Researcher: The binder covers a mostly helical surface, with adjoining loops, on Translation machinery-associated protein 16.

The target sequence is MPKSLKAPINQSKKVIHPNSRVAEQLARKSAHEIRKHKSHSETTAKVELLVQKLRWFQENLDPQKTTFMKSELAELCNKYLHRFDQELEQIQIINSVGCRQKGNQHVQREVAIKLTLERETKEFEDSGMEVPDLINGKNLQAFKSWTGEAKYLPNLKLRKIFRRDWISGKDSEKSSS

The starting minibinder, 77 residues long, is PSREEIMEYIIRTIRQLIRKMTHYIELVNEYRRVKAQGDSYQNRVEKMQLRKMIRKVMGKIRSVIELLIMLIRLYLQ

The predicted pose of the binder on its target:
Amino acid sequence: MPKSLKAPINQSKKVIHPNSRVAEQLARKSAHEIRKHKSHSETTAKVELLVQKLRWFQENLDPQKTTFMKSELAELCNKYLHRFDQELEQIQIINSVGCRQKGNQHVQREVAIKLTLERETKEFEDSGMEVPDLINGKNLQAFKSWTGEAKYLPNLKLRKIFRRDWISGKDSEKSSS
Amino acid sequence: PSREEIMEYIIRTIRQLIRKMTHYIELVNEYRRVKAQGDSYQNRVEKMQLRKMIRKVMGKIRSVIELLIMLIRLYLQ
Repeated sequence: MPKSLKAPINQSKKVIHPNSRVAEQLARKSAHEIRKHKSHSETTAKVELLVQKLRWFQENLDPQKTTFMKSELAELCNKYLHRFDQELEQIQIINSVGCRQKGNQHVQREVAIKLTLERETKEFEDSGMEVPDLINGKNLQAFKSWTGEAKYLPNLKLRKIFRRDWISGKDSEKSSS
Repeated sequence: PSREEIMEYIIRTIRQLIRKMTHYIELVNEYRRVKAQGDSYQNRVEKMQLRKMIRKVMGKIRSVIELLIMLIRLYLQ
């Protein structure tokens, strides 16, 4: 660690006492800076994941469709869980032919995909997948006009959709909004 | 893997490539349609999103082509 540049010569060799006011200020300032960088990084990552999911829904809804039933939104959720099918097939082909470039790259990617899908499938079954509320016509229009920018995410209403909504579809509309 | 199995993987990969190329064409057509509707704020948003989607599909097409080249080299080996 570089000795500080320079500092105050009068401070040489003095140890900051653990409970001094200066030590507390330094600890609090350091913790604030670490928390600021960590919080920004985590927020950016969470927002990017949500943005990627919502962009997928934008890409995969029928632009001509002006109304959605809950079962249709649930069907779209199921389609979302299959978004990696082609990439997984490619990886399976690579594994089947025994490519020596198997390196950690393909193994790590396949593991990451499977873990992601396992978590999302459990959410869809148990707690509900958080998706745009396309059943609400005003929210559907807001979602269609969404820029893909994170700053406008609060303008979109989200709701939870379950696998059972795909199969049954019968009585869930009153729980939306 | 047998030579027949490798050829079957080649055929599957070509089908994936065709699906991605079809999706690419659909996105370009949608981009042209949105561009023709005018230059409102909404249209600029849609064009930006379509450009990102097109870039993503182009990356996926490149990945499929790389796999196809690998399979063809293995088949000719």

Where do they meet?

Modeller: Both binder helices lie against target residues Q86 to C99. Helix 2 also reaches the target's R55 to E59 and its loop around W146. All structures here, and all verdicts on whether binding rises, falls or holds, come from computation rather than measurement.

Researcher: What does V45->T do? That helix 2 valine only grazes target S145 and W146.

Modeller: Predicted binding stays about the same, so the start remains the parent sequence. Threonine rests against target E149, with no evident benefit.

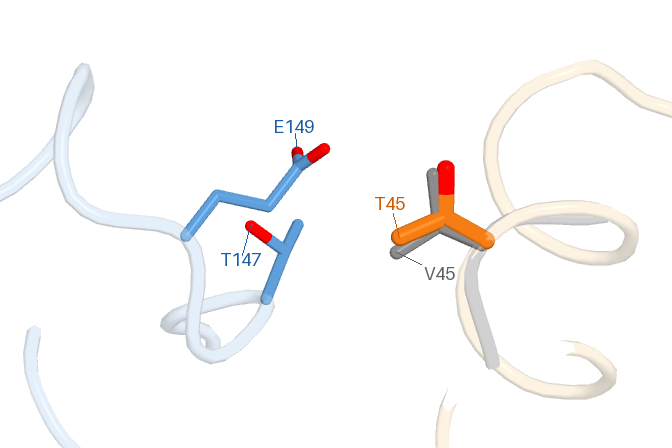
V45->T near target T147 and E149, with the old binder laid onto the new pose, the old side chain gray, the new one orange and target residues blue. Each close-up shows one of several predicted models, with close polar atoms joined by dashes; the text counts only contacts that most of the models share.

Researcher: And V45->I/L67->E? Besides that valine, it replaces a helix 2 leucine lying against target Q90 and I94.

Modeller: This candidate is expected to be a far weaker binder, and it has no reliable placement on the target. Putting a charge against hydrophobic I94 is a plausible cause, but neither mutation is isolated.

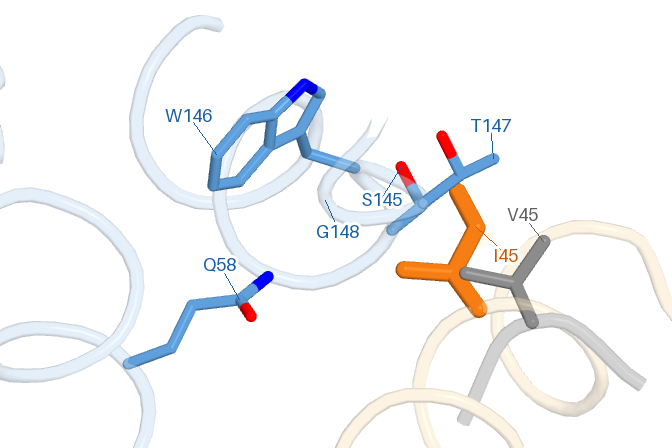
V45->I, with the variant laid onto the earlier pose, beside target Q58, S145, W146, T147 and G148.

Researcher: In Y9->M/M53->K, the helix 1 tyrosine covers target I93, S96 and V97, and the helix 2 methionine touches target E59. What happens?

Modeller: The pair is predicted to impair binding severely, leaving no dependable pose. Methionine may be a poor substitute for the broad aromatic ring, although the lysine could also be responsible.

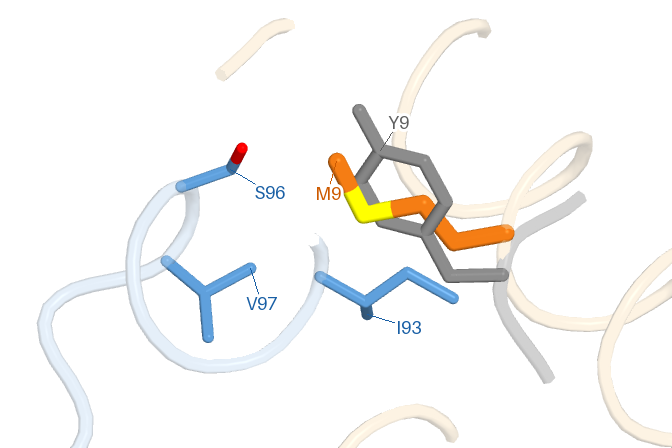
Y9->M with target I93, S96 and V97.

Researcher: What about V64->H, where helix 2 brushes target Q86 and Q90?

Modeller: A weaker binder is expected, so the parent sequence stands. The new contacts are uncertain, but the rigid histidine ring may fit awkwardly there.

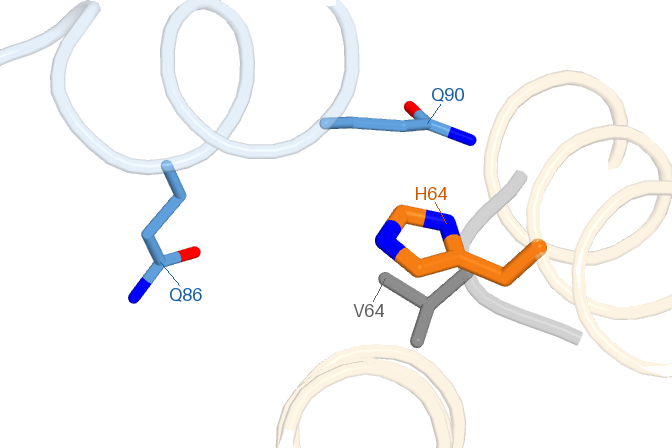
V64->H beside target Q86 and Q90.

Researcher: K52 on helix 2 sits close to another positive charge, target R55. How does K52->R fare?

Modeller: It is predicted to improve binding greatly and becomes the parent sequence. Arginine still faces the like charge, but it lies against target R55, forms a salt bridge with E59, and hydrogen bonds to Q58 and the T147 backbone. Its broad guanidinium group probably links partners that lysine cannot reach together. Elsewhere, binder Y41 gains a hydrogen bond to the target's S145 backbone, binder Q42 to S145, and binder Q49 to the Q58 backbone.

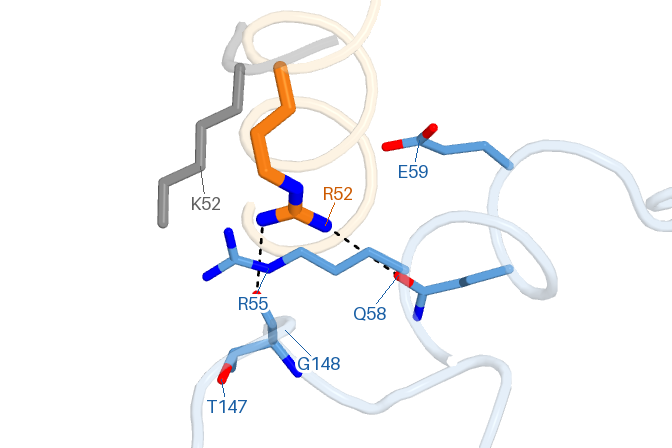
K52->R among target R55, Q58, E59, T147 and G148.

Researcher: Binder V45 now nestles against target S145 and T147. What of V45->M?

Modeller: That is predicted to impair binding. Methionine keeps only the T147 contact. Binder Q42 loses its hydrogen bonds to target S145 and the K144 backbone, and binder Q49 its bond to the target's Q58 backbone. The longer side chain may disturb its neighbours' fit.

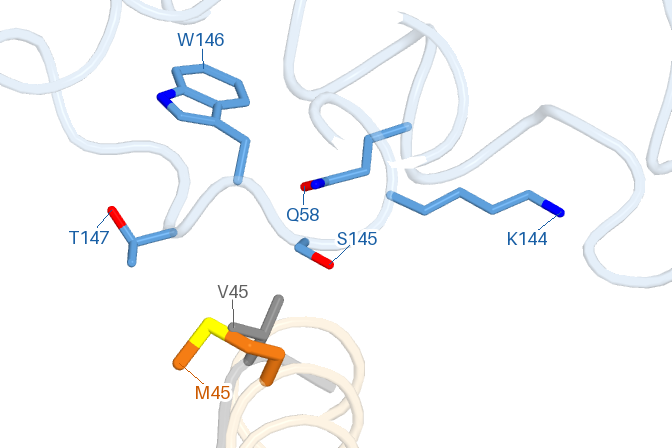
V45->M with target Q58, K144, S145, W146 and T147.

Researcher: How about K60->M/V64->E? Both are on helix 2, where K60 has no lasting target contact and V64 skims target Q86 and Q90.

Modeller: Binding is expected to be much the same, and the pair is not kept. M60 stays out of contact. E64 hydrogen bonds to target Q90 while binder Q16 loses its bond to target E89, so gain and loss may cancel.

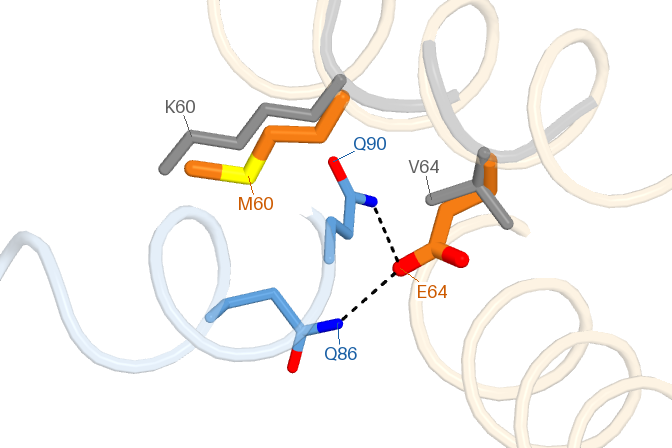
K60->M/V64->E with target Q86 and Q90.

Researcher: Y41->A/V64->A trims that same valine, plus a helix 2 tyrosine that hydrogen bonds to the target's S145 backbone. What follows?

Modeller: Predicted binding holds roughly level, and the parent sequence stays. A41 loses steady contact, and A64 just reaches target Q90. Binder Q16 now leans on target Q86, and binder Q49 shifts its hydrogen bond from the backbone of target Q58 to the side chain. The tyrosine's bond seems dispensable in this setting.

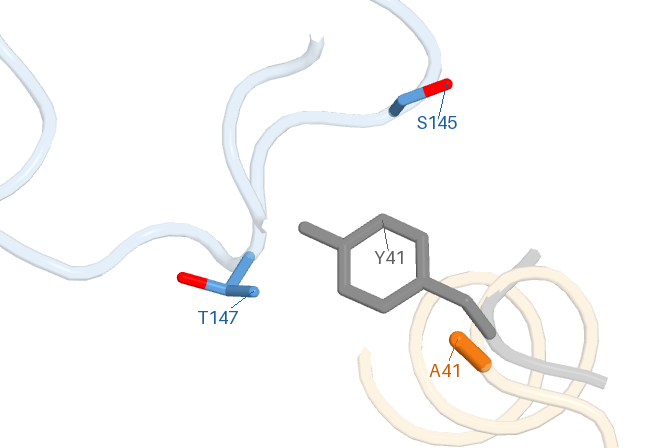
Y41->A near target S145 and T147.

Researcher: And Y41->K alone, replacing the same partner of target S145?

Modeller: This candidate is expected to be a weaker binder. Lysine makes no stable contact, and binder Q49 loses its bond to the target's Q58 backbone. The alanine candidate shares those losses, so they cannot be the whole explanation. Perhaps the added positive charge is unwelcome, or it matters that Q49 finds no replacement bond.

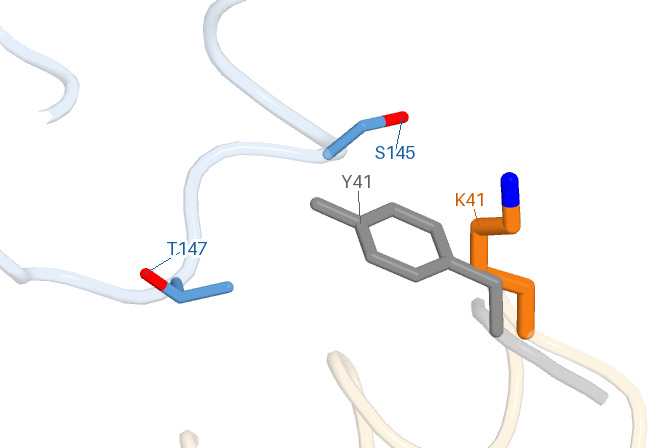
Y41->K near target S145 and T147.

Researcher: What does V64->K do at that light contact with target Q86 and Q90?

Modeller: It is predicted to leave binding about unchanged and is not carried forward. Lysine only grazes Q90. Binder M48 and M70 gain contact with target E149 and I94 respectively, while binder Y9 slips off target S96, and binder L67 and L71 off target I93. Position 64 seems peripheral enough to accept either charge.

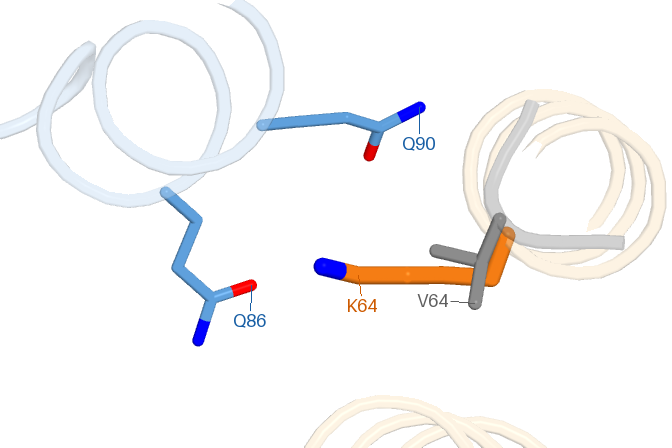
V64->K beside target Q86 and Q90.

Researcher: Consider P1->W/R52->T. The proline, in the binder's opening loop, touches target V97, and the arginine engages target R55, Q58, E59 and T147.

Modeller: A far weaker binder is expected, with no trustworthy pose. Threonine is probably too short to maintain the arginine's network, though the bulky tryptophan may contribute.

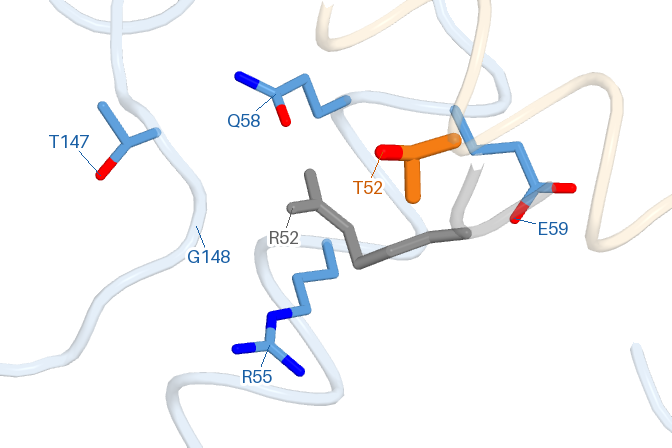
R52->T among target R55, Q58, E59, T147 and G148.

Researcher: What about M48->H/L67->Q? On helix 2, M48 lightly touches target T147, while L67 sits against target Q90, I93 and I94.

Modeller: Together they are predicted to impair binding greatly, and the complex cannot be modelled with confidence. Both candidates that make position 67 polar fare poorly, suggesting that the target's isoleucines need a hydrophobic partner. Each carries another mutation, however, so this remains an inference.

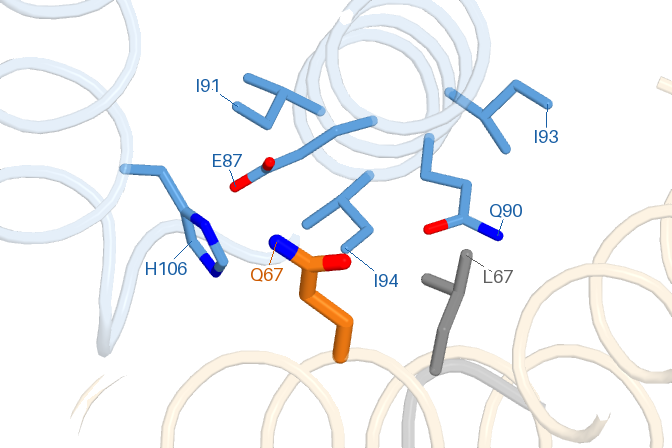
L67->Q with target E87, Q90, I91, I93, I94 and H106.

Researcher: Q16 on helix 1 hydrogen bonds to target E89 and Q90. What comes of Q16->M?

Modeller: It is expected to give a stronger binder, and it joins R52 in the parent sequence. Methionine gives up the hydrogen bonds and lies along target Q86, E89 and Q90. Those polar residues have nonpolar carbon stems, and covering them may be worth more than hydrogen bonds that compete with water.

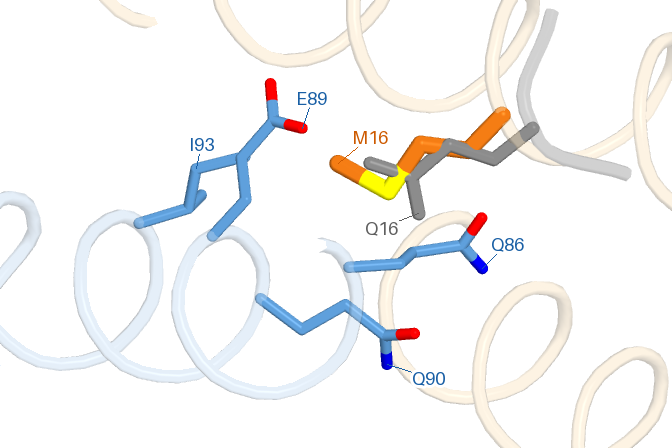
Q16->M with target Q86, E89, Q90 and I93.

Researcher: And R12->Q? This helix 1 arginine forms a salt bridge with target E89 and rests on I93.

Modeller: Little change in binding is predicted, so arginine stays. Glutamine hydrogen bonds to E89 and contacts both E89 and I93, which may make up for the salt bridge.

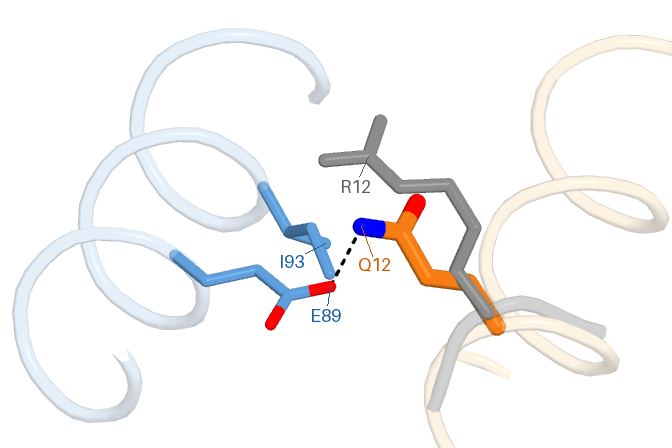
R12->Q beside target E89 and I93.

Researcher: Q42 on helix 2 hydrogen bonds to target S145 and the K144 backbone. How does Q42->H compare?

Modeller: It is expected to bind about as well and is not adopted. Histidine has no persistent target contact, which suggests that those bonds add little net strength.

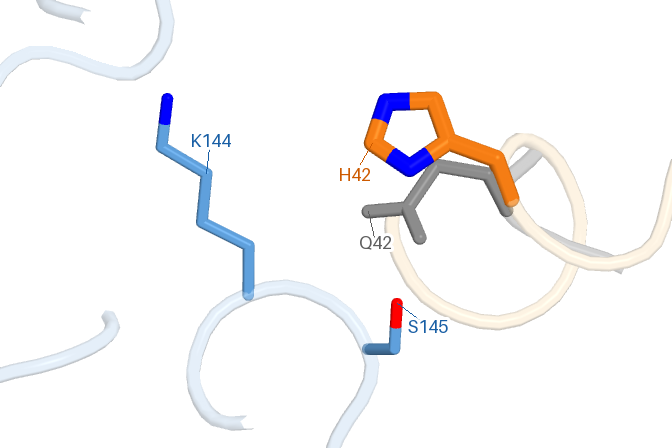
Q42->H near target K144 and S145.

Researcher: What of E66->Q, at a helix 2 position without a steady partner on the target?

Modeller: Predicted binding is essentially preserved, and the parent sequence stands. Glutamine finds no partner either, so the charge there appears to matter little.

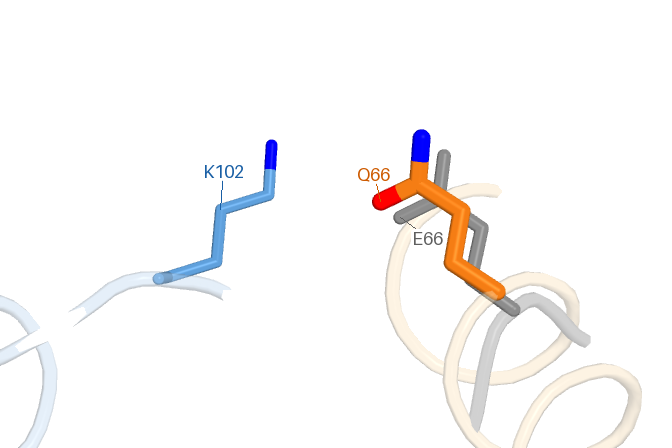
E66->Q with target K102.

Researcher: And T13->A, where helix 1 just brushes target I93?

Modeller: The candidate is expected to be a comparable binder, so threonine remains. Alanine loses that faint contact, which presumably contributes little.

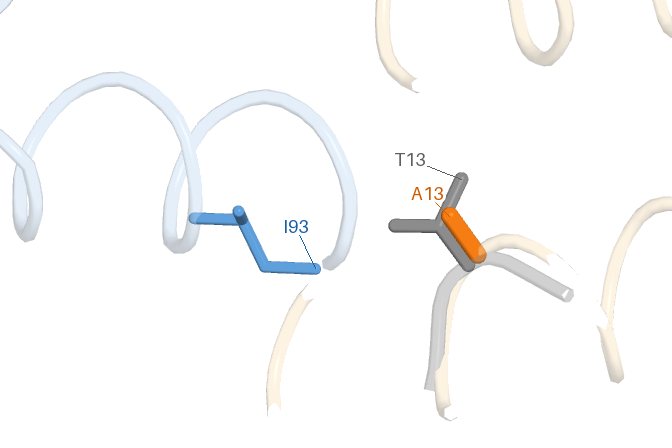
T13->A near target I93.

Researcher: How does K20->N/Q49->V fare? K20 on helix 1 lies against target Q86, and Q49 on helix 2 both touches and hydrogen bonds to target Q58.

Modeller: The pair is predicted to improve binding and enters the parent sequence. N20 hydrogen bonds to target Q86, and V49 fits against target Q58 and E59. Binder K56 also settles on E59, and the backbone of binder S63 bonds to target Q90. The shorter side chains may let the helices seat better, but neither mutation can be credited alone.

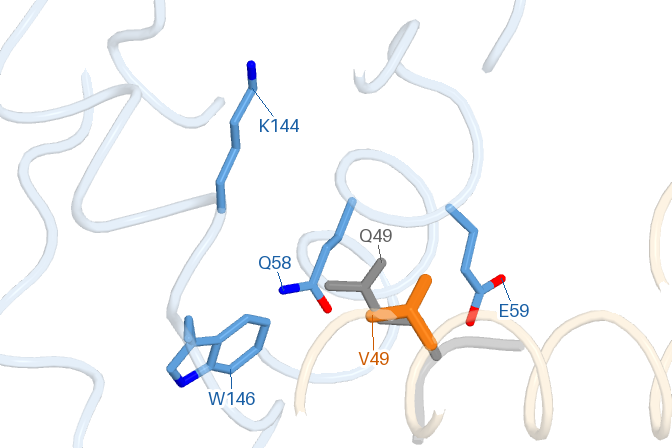
Q49->V with target Q58, E59, K144 and W146.

Researcher: Which candidate ranks highest overall?

Modeller: The one carrying Q16->M/K20->N/Q49->V/K52->R, which is expected to be a far stronger binder than the start and has a confidently modelled interface.

Its sequence is PSREEIMEYIIRTIRMLIRNMTHYIELVNEYRRVKAQGDSYQNRVEKMVLRRMIRKVMGKIRSVIELLIMLIRLYLQ

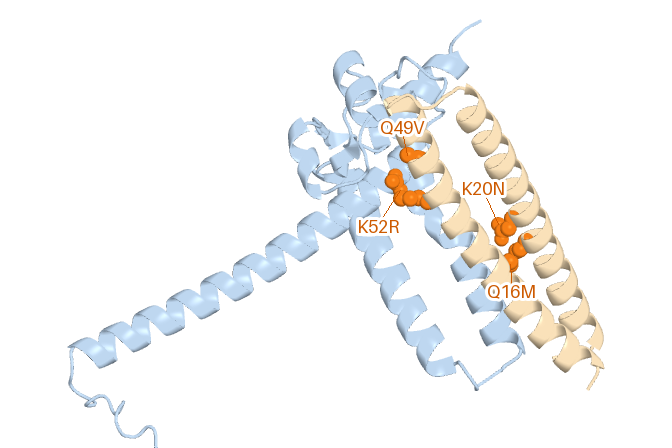
The whole final complex, with the target pale blue, the binder pale orange and side chains that differ from the start as orange spheres.

Researcher: What does this target want from a binder?

Modeller: The predictions most clearly favor arginine at binder position 52, reaching target R55, Q58 and E59. Around it, binder V49, M53 and K56 enclose E59, with K56 adding a salt bridge. They also favor methionine at position 16 across target Q86, E89 and Q90. Asparagine at 20 and valine at 49 are supported as a pair.

The target's hydrophobic patch of I93, I94, V97 and C99 is covered by binder P1, Y9, L67, M70, L71 and L74. The predictions favor keeping an aromatic ring at 9 and a nonpolar side chain at 67, although that evidence comes from paired mutations.

On the binder, they argue against methionine at 45, lysine at 41, histidine at 64 and probably a short side chain at 52. Positions 12, 13, 42, 60 and 66 accept the substitutions described with little predicted effect. Overall, the predictions favor close nonpolar packing around a well-connected arginine, while an isolated hydrogen bond at the rim appears to count for little.